# Mutations in a minibinder against a Fulvivirga PA2169 family protein

Target, a PA2169 family four-helix-bundle protein from Fulvivirga (possibly a single domain): MTEKIDNIQTLIKINVEANEGYRTAASCVNDGLLSTFLNNNAIKRKEFAAKLMEKAKLKEVKSGLSSDLHKVWMEIKSAPKKFNGKAVLEECEKGEKHALKEYDKVLSGKDFPKDLADILEIQKREIKSNLEEISSLKKEQKEEDANRNRETPVP

Starting binder: SLTKFEIEIAKEQAELLGVAISRESRTIEKIIYGGGKGVDELIKRAEMFSRLANDLASRLAKLLAKA

This is the structural model for those sequences.
Amino acid sequence: MTEKIDNIQTLIKINVEANEGYRTAASCVNDGLLSTFLNNNAIKRKEFAAKLMEKAKLKEVKSGLSSDLHKVWMEIKSAPKKFNGKAVLEECEKGEKHALKEYDKVLSGKDFPKDLADILEIQKREIKSNLEEISSLKKEQKEEDANRNRETPVP
Amino acid sequence: SLTKFEIEIAKEQAELLGVAISRESRTIEKIIYGGGKGVDELIKRAEMFSRLANDLASRLAKLLAKA
């Protein structure tokens, strides 16, 4: 019982962190379409966290970022790196892979209520699909970076 | 019935798409007047708009199914 609750809190934290990370990533890119895509992902992860909190009847989620994950987001937010959508998408890709690993770990546990397992499977599927789209967009960013100086926007 | 949270999420997503569209007009103009292989770039940008619009449409469909 306690382990099951801790596992769900871990997934809630991951989704809250993903929401914050995607919003930060969106602020770091020049391309308005890419920024909107990243903000849409932030919205989806906010929904995931809210759904899990509702099903677990949790009102608060403990804050507790891993030092590595926290450092990654702080570097993205604090360092005015070269405008490079590829680099931002690489960090998002790492985060999605980490999330999928944690979803798999939780789903491998025993005595899991079917309705909660169904929700986690749906969320995992959406994260996997999103990872595939991020990887595709990352490939496209090599071409965009090559033309970056002609696309320097008037925001 | 629909929740306030779900409605606010749909509104936020629609607003984000609106900002992307309004900013895109200058990008389209630069691509058209820039010459070269701008057609390929315009197609890729249109495909991304389509994906963003489909995400919004899917959300709205789910909300209507609950109403």

All structures and binding effects described here were computed, not measured.

## Phenylalanine 49 to tyrosine

Binder Phe49, in helix 2, packed against target Leu33. Predicted binding worsened with tyrosine. The binder shifted, Tyr49 met target Thr36 instead, and binder Arg45 lost its salt bridge to target Asp31. The added hydroxyl may have fitted poorly beside nonpolar Leu33.

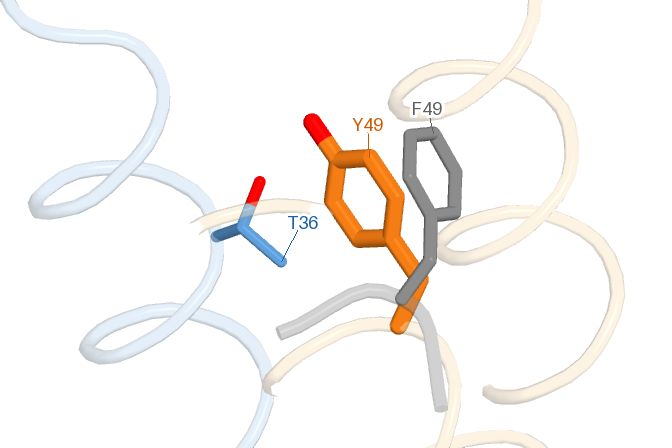
Phenylalanine 49 to tyrosine near target Thr36, with the old side chain gray, the new orange and target residues blue. Throughout, dashed lines are the polar contacts of just the one model drawn; the text follows the consensus of the predictions, so the two can differ.

## Leucine 52 to alanine

Binder Leu52, in helix 2, rested on target Thr36 and Phe37. Alanine was predicted to be highly detrimental to binding. No reliable complex emerged, probably because a methyl group could not cover this hydrophobic patch.

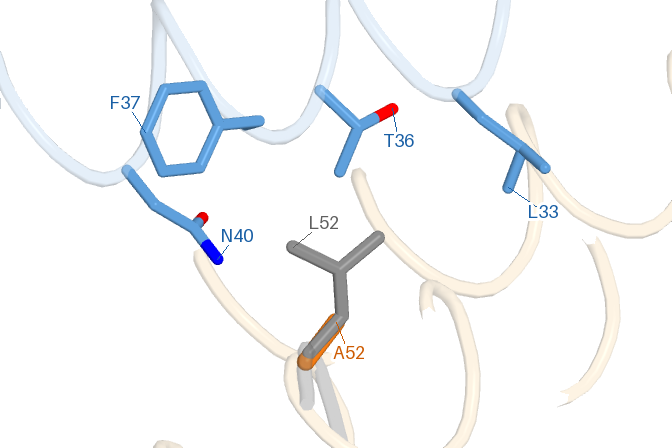
Leucine 52 to alanine, with target Leu33, Thr36, Phe37 and Asn40.

## Phenylalanine 5 to isoleucine

In helix 1, binder Phe5 lay across target Lys46, Glu47 and Ala50. The isoleucine design underperformed the incumbent, still the starting binder, in predicted binding. Ile5 reached only Ala50, suggesting that the broad ring covered this surface better.

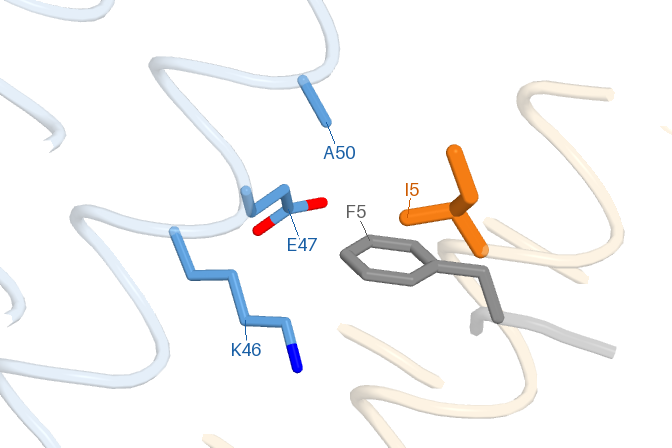
Phenylalanine 5 to isoleucine, with target Lys46, Glu47 and Ala50.

## Glutamate 41 to valine and aspartate 55 to glutamate

In helix 2, binder Glu41 sat near the like-charged target Glu144 and Glu151, while binder Asp55 paired with target Lys44. After both mutations, the binder was predicted to bind more loosely. Val41 made no lasting contact, and Glu55 kept the salt bridge while hydrogen-bonding to target Asn40. The binder moved, separating its Met48 from target Leu137 and its Phe49 from target Leu33. That lost packing may have mattered, but neither mutation could be singled out.

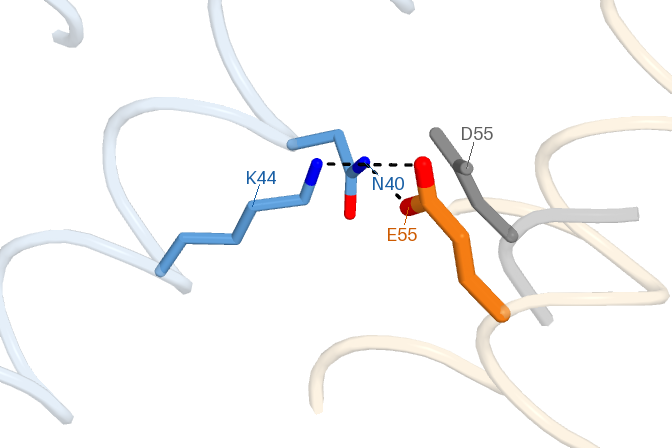
Aspartate 55 to glutamate, with target Asn40 and Lys44.

## Aspartate 55 to serine

Here only binder Asp55, the partner of target Lys44, was replaced. The predicted consequence for complex formation was a gain, and this design became the incumbent. Ser55 had no persistent contact, while binder Lys62 paired with target Glu126 and binder Glu12 let go of target Arg23. The Lys44 bridge appeared dispensable, although the contacts did not clearly explain the gain.

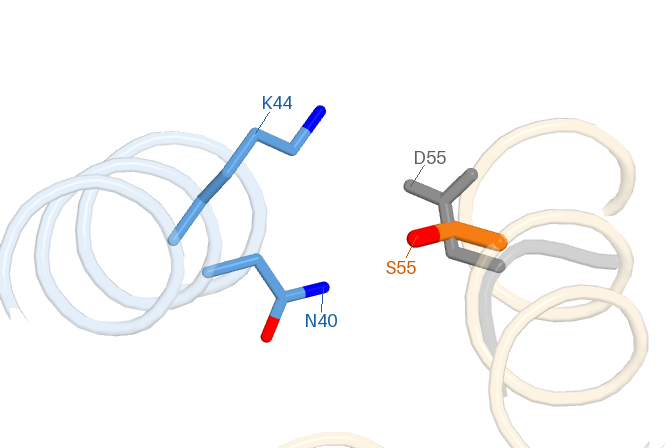
Aspartate 55 to serine, with target Asn40 and Lys44.

## Glutamate 12 to histidine

Binder Glu12, in helix 1, touched target Ile43 and formed a salt bridge with target Lys46. Modelled binding weakened with histidine. His12 kept the Ile43 contact but not the bridge, suggesting that negative charge was useful here.

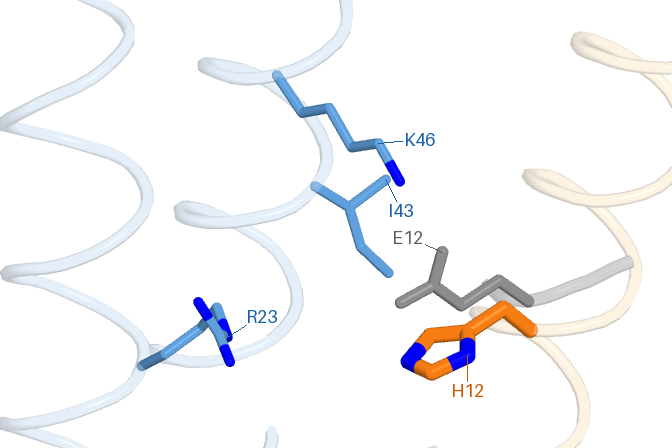
Glutamate 12 to histidine, with target Arg23, Ile43 and Lys46.

## Glutamate 24 to phenylalanine

Binder Glu24, in helix 1, leaned on target Leu33. Phenylalanine was predicted to harm binding severely. The complex could not be modelled with confidence. A ring might have seemed suited to a neighboring leucine, but it may have been too bulky.

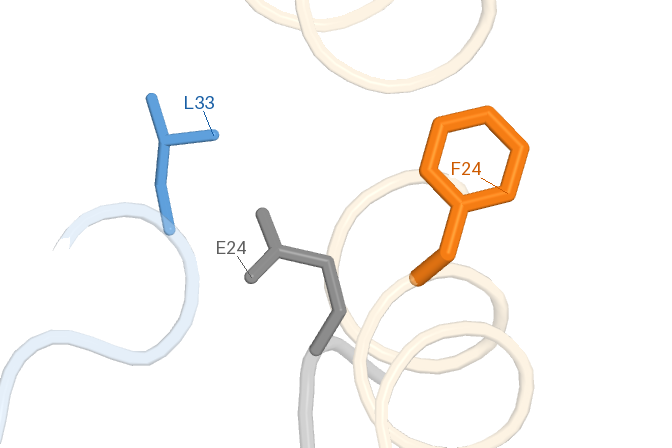
Glutamate 24 to phenylalanine, with target Leu33.

## Leucine 52 to lysine

In the incumbent, binder Leu52 contacted target Leu33, Thr36 and Phe37. The lysine design fell far short of the incumbent in predicted binding. Its placement was uncertain, plausibly because burying a charge against this largely nonpolar patch was costly.

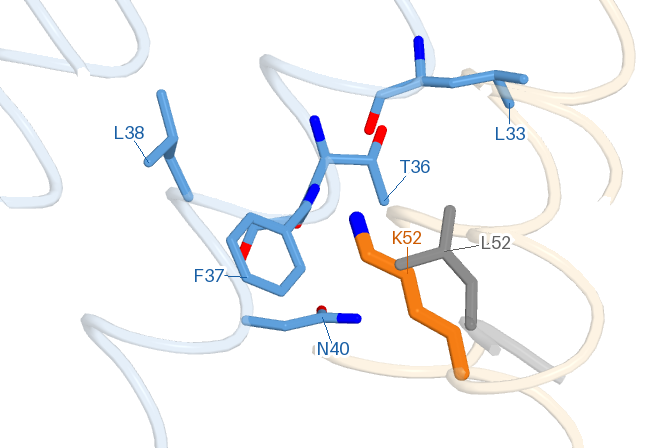
Leucine 52 to lysine, with target Leu33, Thr36 and Phe37.

## Arginine 45 to lysine

Binder Arg45, in helix 2, paired with target Asp31 and lay against target Leu33. With lysine, the binder was expected to bind much more loosely. No dependable arrangement was found. Positive charge alone seemed insufficient, perhaps because arginine's reach and flat guanidinium group were also needed.

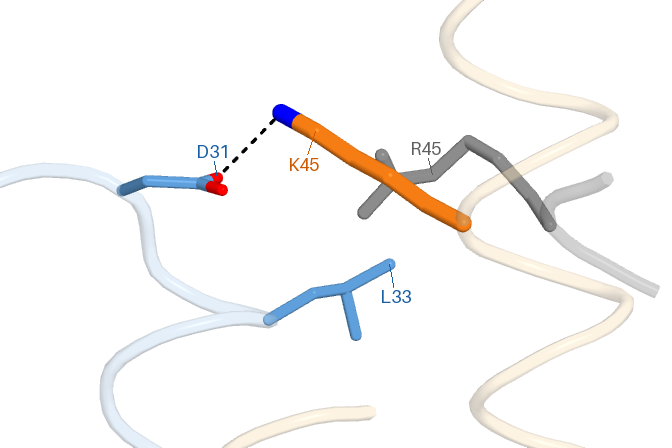
Arginine 45 to lysine, with target Asp31 and Leu33.

## Leucine 2 to histidine and leucine 17 to serine

Binder Leu2, in the N-terminal loop, had no stable target contact, and binder Leu17, in helix 1, grazed target Thr36. The computed effect on complex formation was a large loss. The binder could not be placed reliably. Serine may have weakened the binder's own helical packing, but the mutations were not separated.

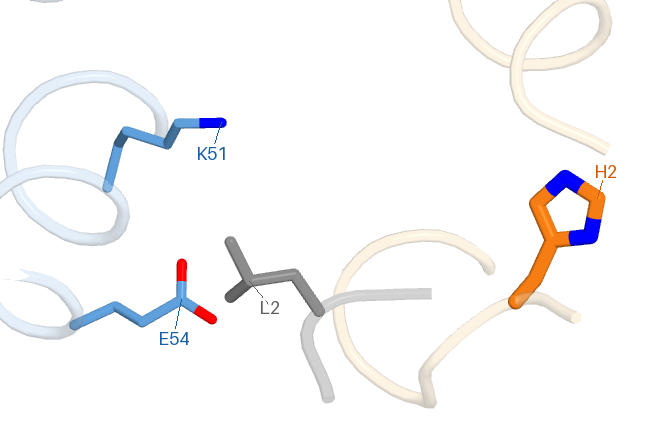
Leucine 2 to histidine, with target Lys51 and Glu54.

## Leucine 2 to methionine and leucine 52 to arginine

Binder Leu2 made no regular contact, whereas binder Leu52 covered target Leu33, Thr36 and Phe37. Predicted binding worsened sharply with this pair. No trustworthy complex resulted. The alanine and lysine results made the loss of Leu52 the likelier cause, without excluding an effect of Met2.

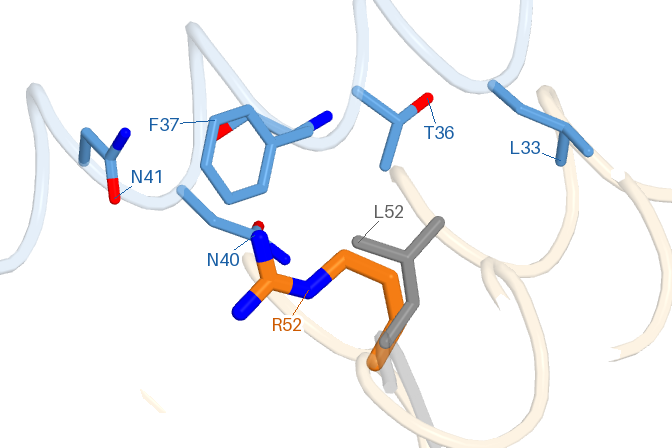
Leucine 52 to arginine, with target Leu33, Thr36 and Phe37.

## Arginine 45 to leucine

Binder Arg45 combined a salt bridge to target Asp31 with packing against target Leu33. Leucine was predicted to be strongly detrimental. The binding mode was unresolved. Leucine could not pair with Asp31, and hydrophobicity apparently did not compensate.

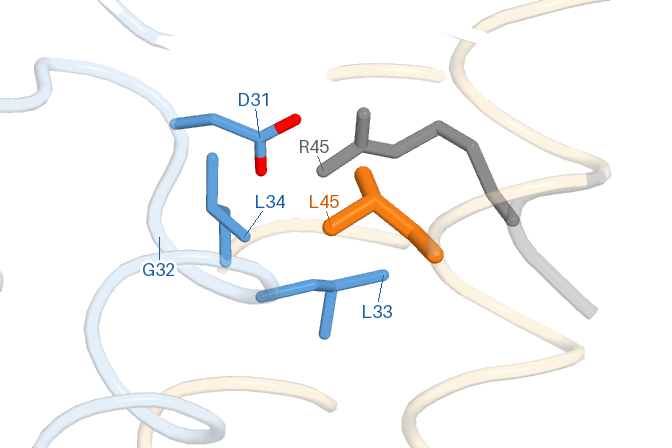
Arginine 45 to leucine, with target Asp31 and Leu33.

## Leucine 2 to histidine and arginine 45 to valine

Binder Leu2 lacked a consistent partner, while binder Arg45 engaged target Asp31 and Leu33. In the calculations, this design greatly underperformed the incumbent. His2 reached target Glu54, and Val45 retained Leu33 without the salt bridge. The result was consistent with a need for arginine, though His2 may have contributed.

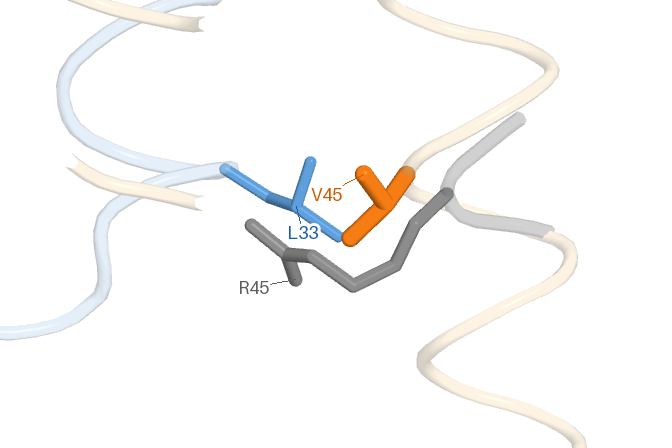
Arginine 45 to valine, with target Leu33.

## Lysine 11 to isoleucine and glutamate 41 to arginine

Neither binder Lys11, in helix 1, nor binder Glu41 held a steady target contact in the incumbent. After these mutations, the binder was predicted to bind more tightly, and both were carried forward. Ile11 stayed out of contact. Arg41 formed salt bridges with target Glu144 and Glu151 and touched Asn147, despite nearby Arg148, and binder Arg45 also reached Glu144. Reversing the charge beside these acidic residues plausibly helped, although it was not tested alone.

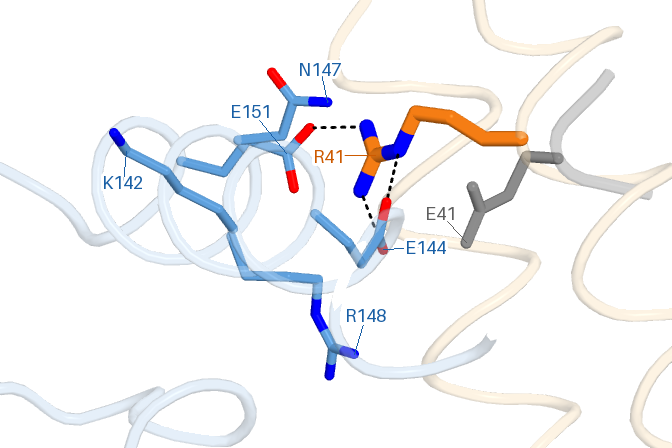
Glutamate 41 to arginine, with target Glu144, Asn147, Arg148 and Glu151.

## Glycine 38 to asparagine

Binder Gly38, in the loop between the helices, had no lasting target contact. The predicted consequence of asparagine was a large loss in binding. Asn38 only brushed target Asn147, and binder Phe49 left target Leu33. The turn may have depended on glycine's backbone flexibility.

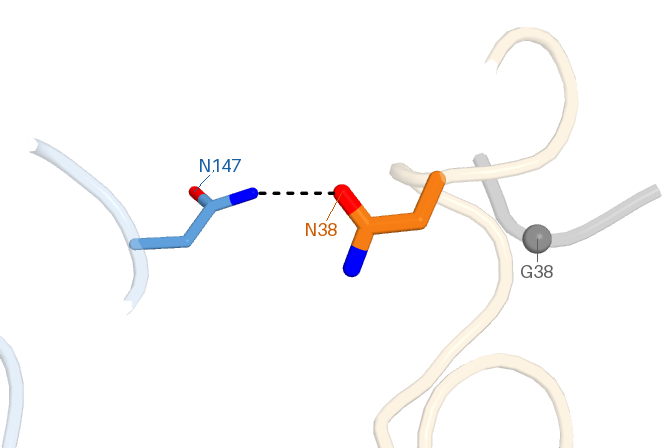
Glycine 38 to asparagine, with target Asn147.

## Alanine 20 to leucine and arginine 45 to alanine

Binder Ala20, in helix 1, touched target Thr36, while binder Arg45 paired with target Asp31 and Glu144 and packed against Leu33. Computed binding deteriorated greatly with these mutations. The binder shifted: Leu20 stayed on Thr36, Ala45 scarcely reached Leu33, and binder Arg41 lost target Glu144. Removing Arg45 was again a plausible cause, though the bulkier Leu20 could have contributed.

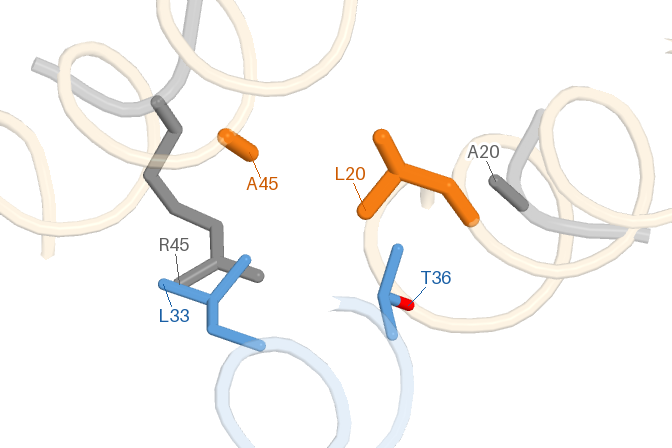
Alanine 20 to leucine and arginine 45 to alanine, with target Leu33 and Thr36.

## Arginine 59 to tyrosine

Binder Arg59, in helix 2, formed a salt bridge with target Glu47. Tyrosine was predicted to be very unfavorable for binding. Tyr59 packed against Glu47 and hydrogen-bonded to it, but a neutral hydroxyl was apparently a poor substitute for the charge pair.

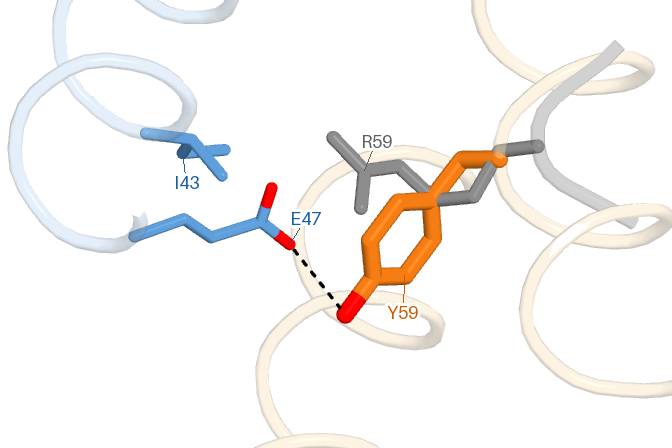
Arginine 59 to tyrosine, with target Ile43 and Glu47.

## Glutamine 13 to leucine

Binder Gln13, in helix 1, lay against target Asn40. The leucine design outperformed the incumbent in predicted binding and replaced it. Leu13 met target Ile43, and the binder shifted so that its Phe5 gained target Lys46, Ala49 and Met53 while leaving Glu47. Better hydrophobic packing along helix 1 was the likely reason.

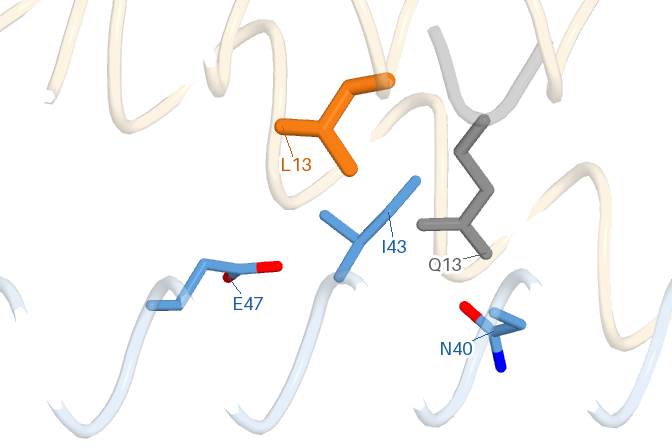
Glutamine 13 to leucine, with target Asn40, Ile43 and Glu47.

## Final design and target preferences

The best design carried lysine 11 to isoleucine, glutamine 13 to leucine, glutamate 41 to arginine and aspartate 55 to serine. It was predicted to bind far better than the starting binder, and its interface was modelled with confidence.

Final binder: SLTKFEIEIAIELAELLGVAISRESRTIEKIIYGGGKGVDRLIKRAEMFSRLANSLASRLAKLLAKA

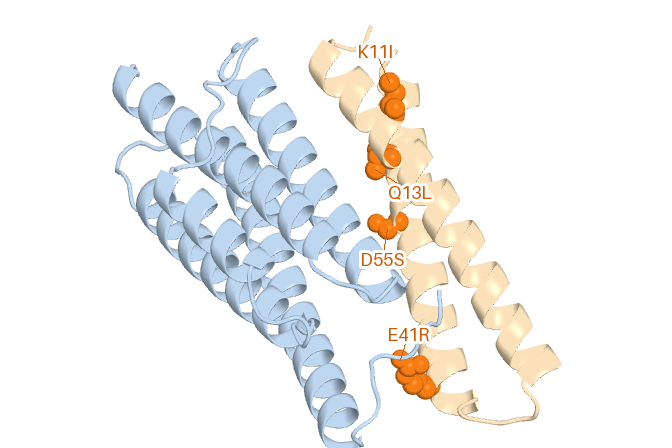
The final complex, with the target pale blue, the binder pale orange and side chains differing from the start as orange spheres.

The predictions favored hydrophobic side chains along the target helix running from Leu33 to Met53: binder Phe49 against Leu33, Leu52 against Thr36 and Phe37, Leu13 against Ile43, and Phe5 around Ala50. Binder Leu16 and Met48 added packing but were never varied.

Around this core, they favored complementary charges: binder Arg45 for target Asp31, Arg59 for Glu47, Glu12 for Lys46 and probably Arg41 for Glu144. At binder position 55, serine was preferred to aspartate despite the lost salt bridge.

They disfavored shrinking or charging binder Leu52, replacing Arg45 even with lysine, adding a hydroxyl to Phe49, placing phenylalanine at position 24, and giving up the loop's Gly38.